# Editing a nanobody against an acylphosphatase

## The starting design

The target is an acylphosphatase from unclassified Candidatus Riflebacteria, and the binder is a 125-residue nanobody. All structures here are computer models, and every binding outcome is a prediction drawn from them, not a measurement.

Target sequence: MAENELIRIRLLVRGRVQGVGFRRFVWRVAQSLPIGGWVKNQPEGSVEIEACGAIGHIGHFISDVRAGSFLSRVDEIEELRREKLNQMPDAVFEIR

Starting nanobody: QVQLQESGGGLVQAGGSLRLSCAASGGVSIITAMGWFRQAPGKEREFVAASRIATGTKYYADSVRGRFTISRDNAKNTVYLEMNSLKPEDTAVYYCAAGTDRFGNAYEQSSYAFWGQGTQVTVSS

The two are predicted to dock like this:
């Protein structure tokens, strides 16, 4: 696999990740990379993320999200699914 | 060159728990993911769970999500599978697997280059 290959990935982040500014932190990480998608709170306390971009950039994004922000604690990241993309979606990364 | 040693299999009653271990040795620096597959008699080998080494990102088959937990001890190059709420349908030989393609799809058997010998898990009703 080439690190320039484009993918759409769905992640579930567990930990102390709601009510602590975590979605804004994820958005800020995404702004530093050529990544589209969204971040959203889930009713059970986790945060769900969709990220689109080159595999190499997605790897950097996941690493930074794993480190977390000052007020958050990331306990686990699970990849729910991924798919190959032929082109980047015409969307910016947003908080939902 | 990479060698994988499984342990922790056995016989357990339905509803019970087991913890499998897989220790990696040899050229472990090339490993980018470790995981577990299983094969029941008369069935094809199927994915159970995996973890990427660098990010710790985890993968679970739908049939085990919520019941099984994969974890890793970085100091020991060992991956664990905690199996809770076991069902007779979980009876299988469980294989540890290691992959070296950091961009490979962790769900796919073809992404894994090294395999352990397998350990039997039997769940009685």
């Amino acid at each position: 696999m080439a690190e320039n290959e484009l993918i759409r990935i769905r992640l579930l982040v567990r930990g102390r990740v709601q009510g602590v500014g975590f979605r804004r932190f994820v958005w800020r990480v995404a702004q530093s990379l050529p990544i589209g998608g969204w971040v959203k709170n889930q009713p059970e306390g986790s945060v769900e993320i969709e990220a689109c971009g080159a595999i190499g950039h997605i790897g950097h994004f996941i690493s930074d999200v794993r480190a977390g922000s000052f007020l958050s604690r990331v306990d686990e990241i699970e990849e729910l699914r991924r798919e190959k993309l032929n082109q980047m979606p015409d969307a910016v990364f947003e908080i939902r | 060159q990479v060698q994988l040693q499984e342990s922790g299999g056995g016989l357990v009653q339905a509803g019970g728990s087991l913890r499998l271990s897989c220790a990696a040795s040899g050229g472990v620096s090339i490993i980018t993911a470790m995981g577990w597959f299983r094969q029941a008699p008369g069935k094809e080998r199927e994915f159970v769970a995996a973890s990427r080494i660098a990010t710790g990102t985890k993968y679970y088959a739908d049939s085990v999500r919520g019941r099984f937990t994969i974890s890793r001890d970085n100091a020991k190059n060992t991956v664990y599978l905690e199996m809770n709420s076991l069902k007779p349908e979980d009876t299988a030989v469980y294989y540890c697997a290691a992959g070296t393609d950091r961009f490979g799809n962790a769900y796919e058997q073809s992404s894994y280059a090294f395999w352990g010998q397998g350990t039997q898990v039997t769940v009685s009703s």

Numbering runs sequentially along each chain and follows no antibody scheme.

The nanobody's CDR2 loop lies along a target strand, where the backbone of Lys58 hydrogen-bonds to those of Ile77 and Glu79. Nearby, Thr57 and Tyr59 meet target Glu79, Thr55 touches helical Ile62, and Arg52 sits near the like-charged Arg82. Framework residues Tyr60 and Arg65 engage target Glu78. In CDR3, Phe103 rests against target Met1, Glu3 and Ile55, while Tyr107 hydrogen-bonds to the Glu79 backbone.

Each candidate edits the nanobody and is compared with the reference, the best design so far.

## Arg52Phe and Phe103Tyr

Together, Arg52Phe and Phe103Tyr are strongly disfavored by the calculation. The first removes a positive charge near target Arg82, and the second adds a hydroxyl to the ring beside Met1, Glu3 and Ile55. No reliable pose emerges, so neither edit can be singled out, and both are dropped.

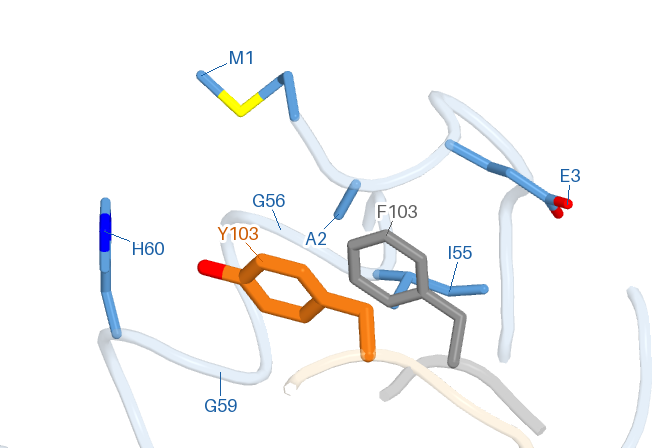
Phe103Tyr near target Met1, Glu3 and Ile55, with the old side chain gray, the new one orange and target residues blue. Here and below, any dashes link polar atoms that lie close in one sampled model; only those that persist from model to model count as bonds in the text.

## Ala106Pro

Ala106Pro, in CDR3, scores above the reference and is carried forward. Neither residue makes a lasting contact with the target, so contacts do not explain the gain. Proline restricts backbone rotation and may help hold the loop in a useful shape.

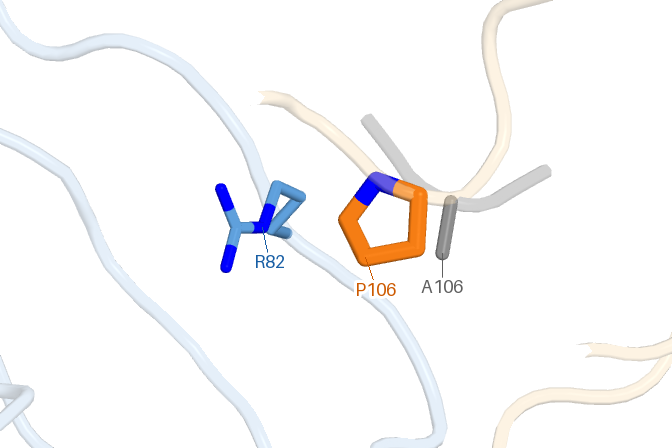
Ala106Pro with target Arg82.

## Thr55Val

Thr55Val is expected to give a much weaker binder and is set aside. Thr55 touches target Ile62 and hydrogen-bonds through its backbone to Arg66. Valine swaps a hydroxyl for a methyl and could in principle keep both contacts, but this candidate yields no dependable pose, leaving the cause unclear.

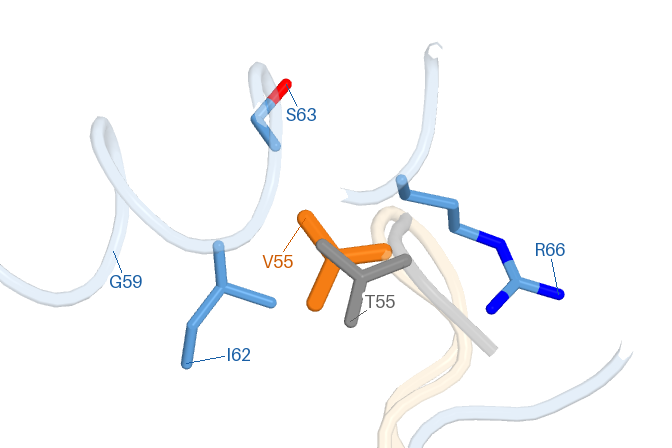
Thr55Val beside target Ile62, Ser63 and Arg66.

## Thr57Val

Thr57Val is predicted to stabilize the complex and joins the reference. In the preceding model, threonine contacts only target Ile77, whereas valine reaches both Ile77 and Glu79. A fully nonpolar side chain probably fits better against the isoleucine and the carbon stem of the glutamate.

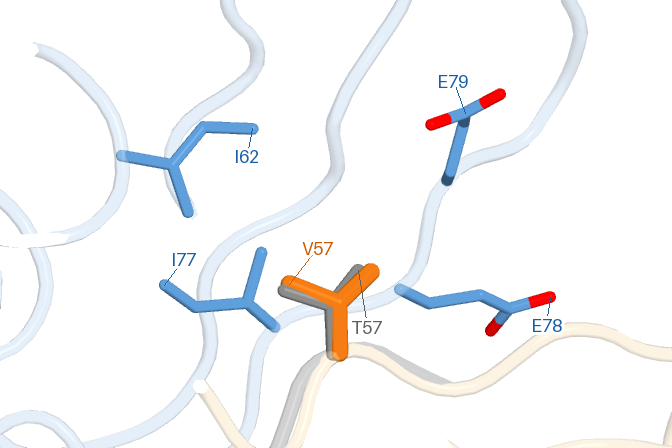
Thr57Val with target Ile62, Ile77 and Glu79.

## Phe103Ile

Phe103Ile scores far below the reference and is discarded. Isoleucine keeps target Met1 and Ile55 but trades Glu3 for Ala2. Binder Arg102 gains a salt bridge to Glu3, while Lys58 loses one to target Glu76 and Tyr107 loses a hydrogen bond to the Leu80 backbone. A smaller, branched group may cover this patch less well than a flat ring.

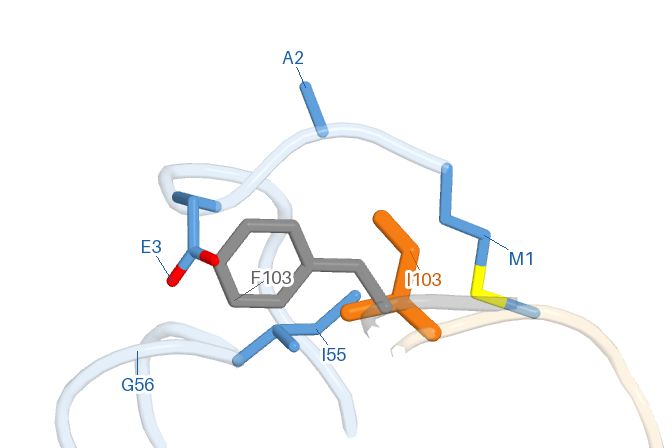
Phe103Ile among target Met1, Ala2, Glu3 and Ile55.

## Ala33Ser

Ala33Ser, in CDR1, scores about level with the reference and is not retained. Neither side chain engages the target consistently, so the added hydroxyl has no evident partner there. The hydrogen bond from binder Tyr107 to target Leu80 disappears without apparent cost.

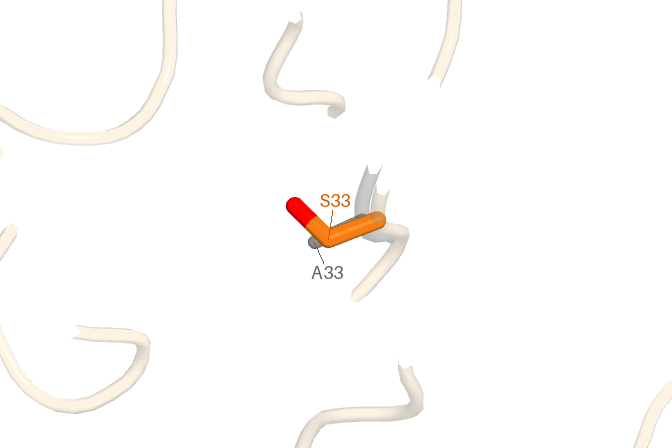
Ala33Ser, with no target residue close enough to draw.

## Tyr59Glu and Phe103Tyr

With Tyr59Glu and Phe103Tyr, the nanobody is predicted to bind far more weakly, and the reference stands. Tyr59 lies against target Glu79 and hydrogen-bonds to it, so a glutamate here would face a like charge. Repulsion is plausible, but with two edits and no trustworthy pose it remains a guess.

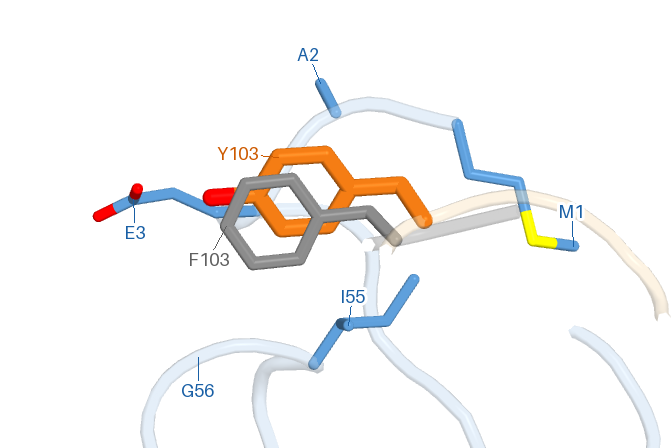
Phe103Tyr near target Met1, Glu3 and Ile55, with the variant laid onto the earlier design's pose.

## Phe103Trp

Phe103Trp leaves predicted binding essentially unchanged, so phenylalanine stays. The larger ring keeps target Glu3 and Ile55, gives up Met1 and reaches Gly56. Set beside the isoleucine result, this suggests that an aromatic face matters more than its exact size.

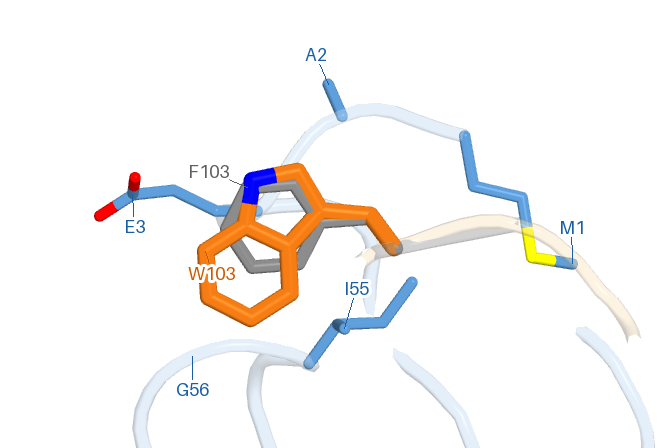
Phe103Trp with target Met1, Glu3, Ile55 and Gly56.

## Asn105Thr

The calculation disfavors Asn105Thr, which is dropped. In CDR3, asparagine rests against target Met1, while threonine only grazes it. Binder Val57 gains contact with Ile62, but Tyr107 loses its hydrogen bonds to the target backbone and Lys58 its salt bridge. Replacing asparagine may alter how the whole loop sits.

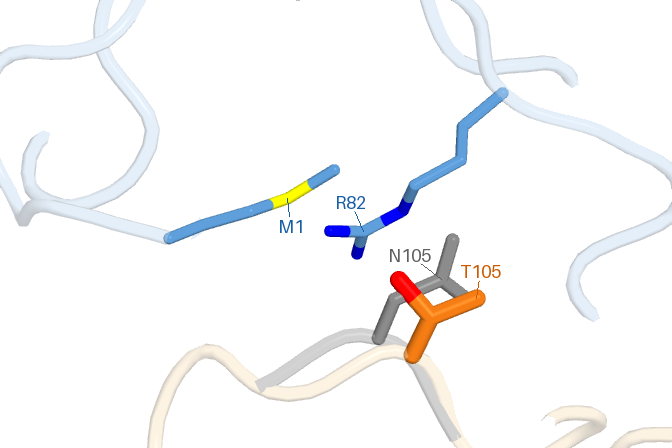
Asn105Thr with target Met1 and Arg82.

## Lys58Asn and Tyr59Ser

The pair Lys58Asn and Tyr59Ser is predicted to destabilize the complex greatly and is not kept. Asn58 preserves the backbone pairing but replaces the salt bridge to target Glu76 with a hydrogen bond. Ser59 hardly reaches Glu79, losing tyrosine's packing and hydrogen bond. New contacts elsewhere, including binder Tyr60 to Glu76, do not compensate. Shorter side chains probably cover this acidic strand poorly, though the edits cannot be weighed separately.

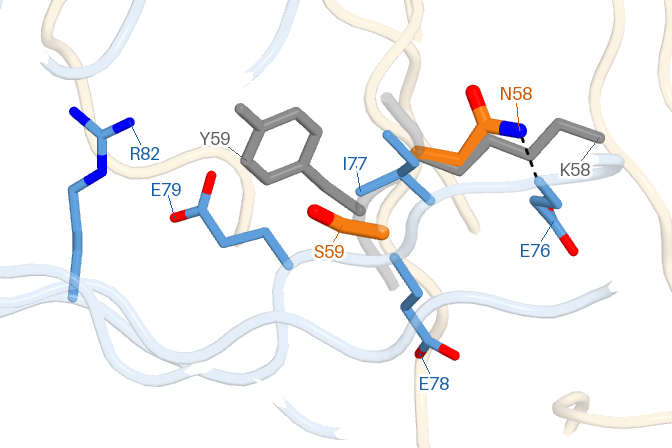
Lys58Asn and Tyr59Ser along target Glu76, Ile77, Glu78 and Glu79.

## Tyr107Phe

Tyr107Phe is strongly favored by the calculation and becomes the reference. Tyrosine hydrogen-bonds to the backbone of target Glu79 and Leu80, whereas phenylalanine, lacking the hydroxyl, settles against Leu80 and Arg81. Nonpolar contact seems worth more here than those bonds, perhaps because a hydroxyl must shed water to form them. The gain comes even though binder Lys58 loses its salt bridge.

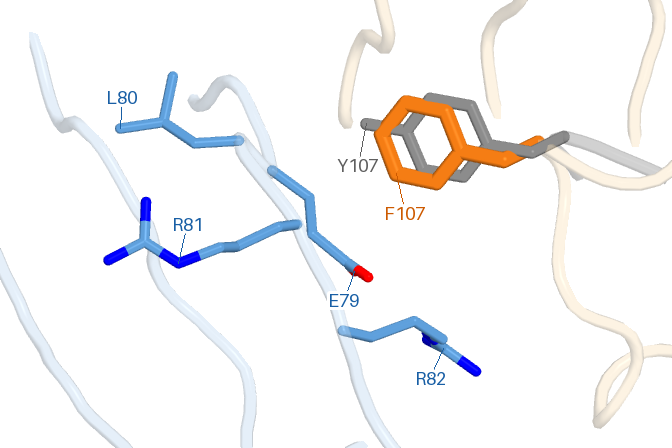
Tyr107Phe beside target Glu79, Leu80, Arg81 and Arg82.

## Thr55Val and Gly56Glu

Combining Thr55Val with Gly56Glu is expected to give a stronger binder, and both are carried forward. Val55 contacts Ile62, Ser63 and Arg66 on the target helix. Gly56 merely brushed Ile77, but Glu56 forms a salt bridge with Arg66 and takes over the backbone hydrogen bond from position 55. The Lys58 salt bridge also returns.

Valine alone fared much worse earlier, so the new charge pair may be what makes the difference. However, the reference has since changed, and Gly56Glu is not tested alone.

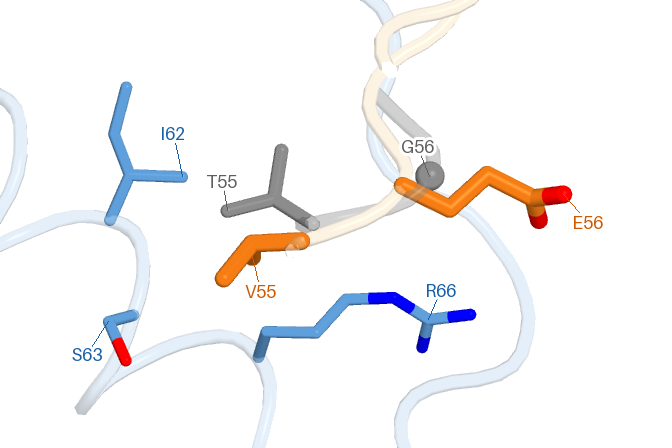
Thr55Val and Gly56Glu with target Ile62, Ser63 and Arg66.

## Val57Thr

The reversion Val57Thr scores far below the reference, so valine remains. Threonine keeps target Ile77 but loses Glu79, and neighboring binder Glu56 loses its backbone hydrogen bond to Arg66. The two residues are nearly the same shape, which again points to a preference for nonpolar chemistry.

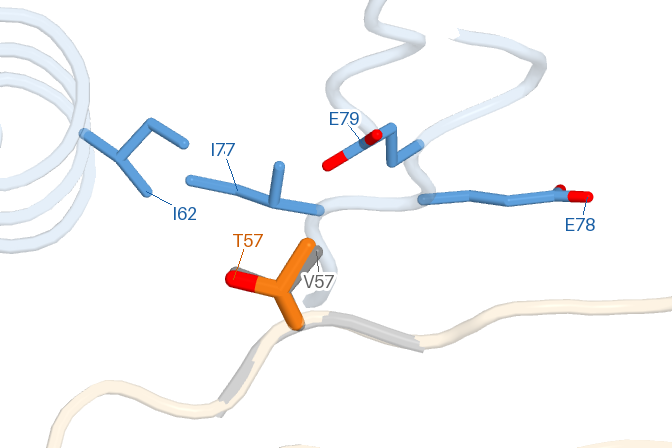
Val57Thr near target Ile62, Ile77 and Glu79.

## Arg52Val

Arg52Val is predicted to bind more weakly and is discarded. It removes the like-charge pairing with target Arg82, but valine makes no lasting target contact. Binder Val55 and Glu56 each lose an interaction with Arg66, and Lys58 loses its salt bridge. Arginine may help position CDR2 despite its apparently awkward charge.

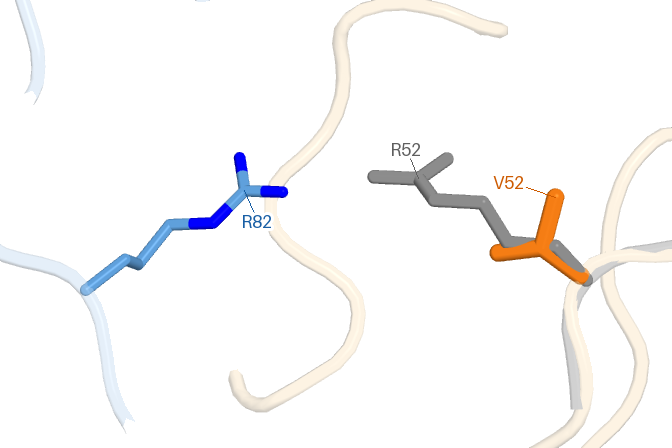
Arg52Val with target Arg82.

## Phe103Tyr

On its own, Phe103Tyr scores about the same as the reference and is not adopted. The ring keeps target Met1, Glu3 and Ile55, and the hydroxyl adds a hydrogen bond to Glu3 without clear benefit. This casts suspicion on its earlier partners, Arg52Phe and Tyr59Glu, although those candidates were built on different references.

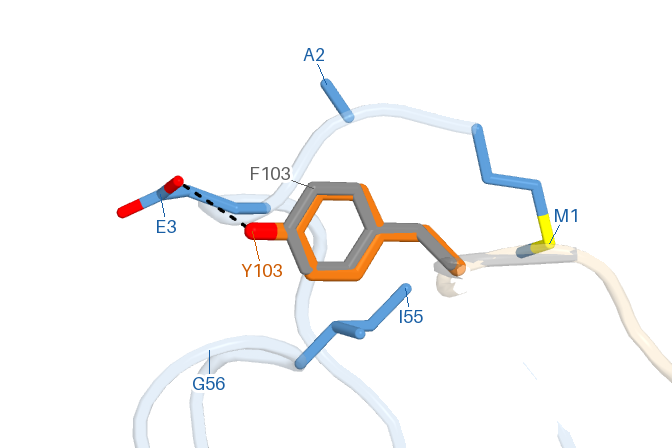
Phe103Tyr against target Met1, Glu3 and Ile55.

## Asn105Phe

Asn105Phe is heavily disfavored by the calculation, and the reference is unchanged. Asn105 now lies against target Arg82, as does the phenylalanine replacing it. However, binder Asp101 loses its hydrogen bond to the Met1 backbone, and Phe107 loses contact with Arg81. As with threonine, the substitution appears to unsettle other CDR3 contacts.

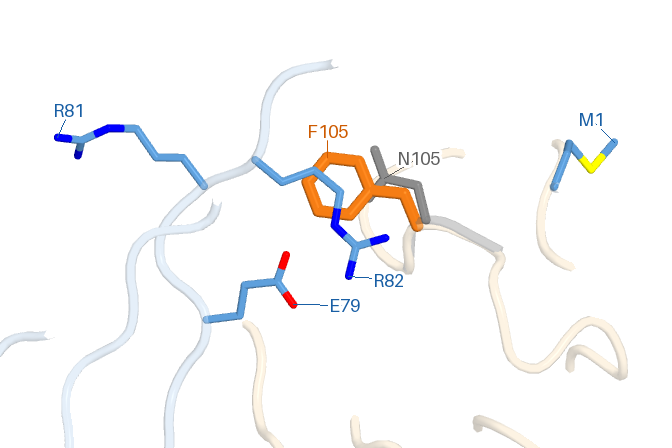
Asn105Phe among target Met1, Glu79, Arg81 and Arg82.

## The resulting design

The best design carries Thr55Val, Gly56Glu, Thr57Val, Ala106Pro and Tyr107Phe. It is predicted to bind far more tightly than the start, with a confidently modeled interface.

Final nanobody: QVQLQESGGGLVQAGGSLRLSCAASGGVSIITAMGWFRQAPGKEREFVAASRIAVEVKYYADSVRGRFTISRDNAKNTVYLEMNSLKPEDTAVYYCAAGTDRFGNPFEQSSYAFWGQGTQVTVSS

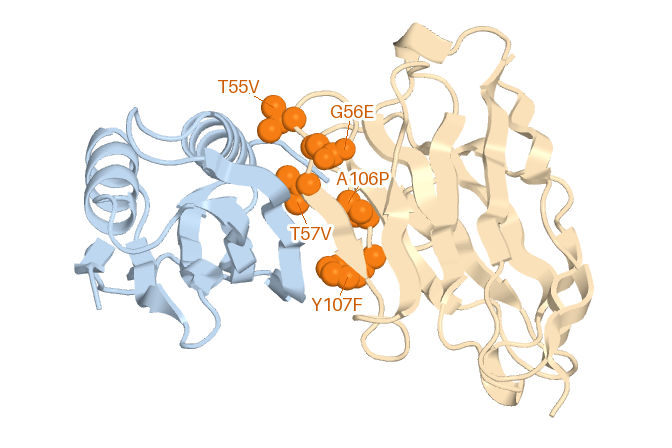
The whole final complex, with the target pale blue, the binder pale orange and side chains that differ from the start as orange spheres.

## What this target wants from a binder

The predictions favor a CDR2 that pairs with the target strand through the backbone of position 58, with nonpolar Val57 against Ile77 and Glu79. Binder Lys58, Tyr59, Tyr60 and Arg65 supply positive charge and aromatic surface for the strand's glutamates. At the target helix, Val55 is favored together with an acidic Glu56 facing Arg66.

In CDR3, the models prefer an aromatic ring at 103 over target Ile55, asparagine at 105, proline at 106, and a hydroxyl-free phenylalanine at 107 against target Leu80 and Arg81.

They argue against threonine at 57, isoleucine at 103, threonine or phenylalanine at 105, shortening 58 and 59 together and, less certainly, an acid at 59. They also favor keeping Arg52, since relieving an apparent charge conflict can cost contacts elsewhere in the loop.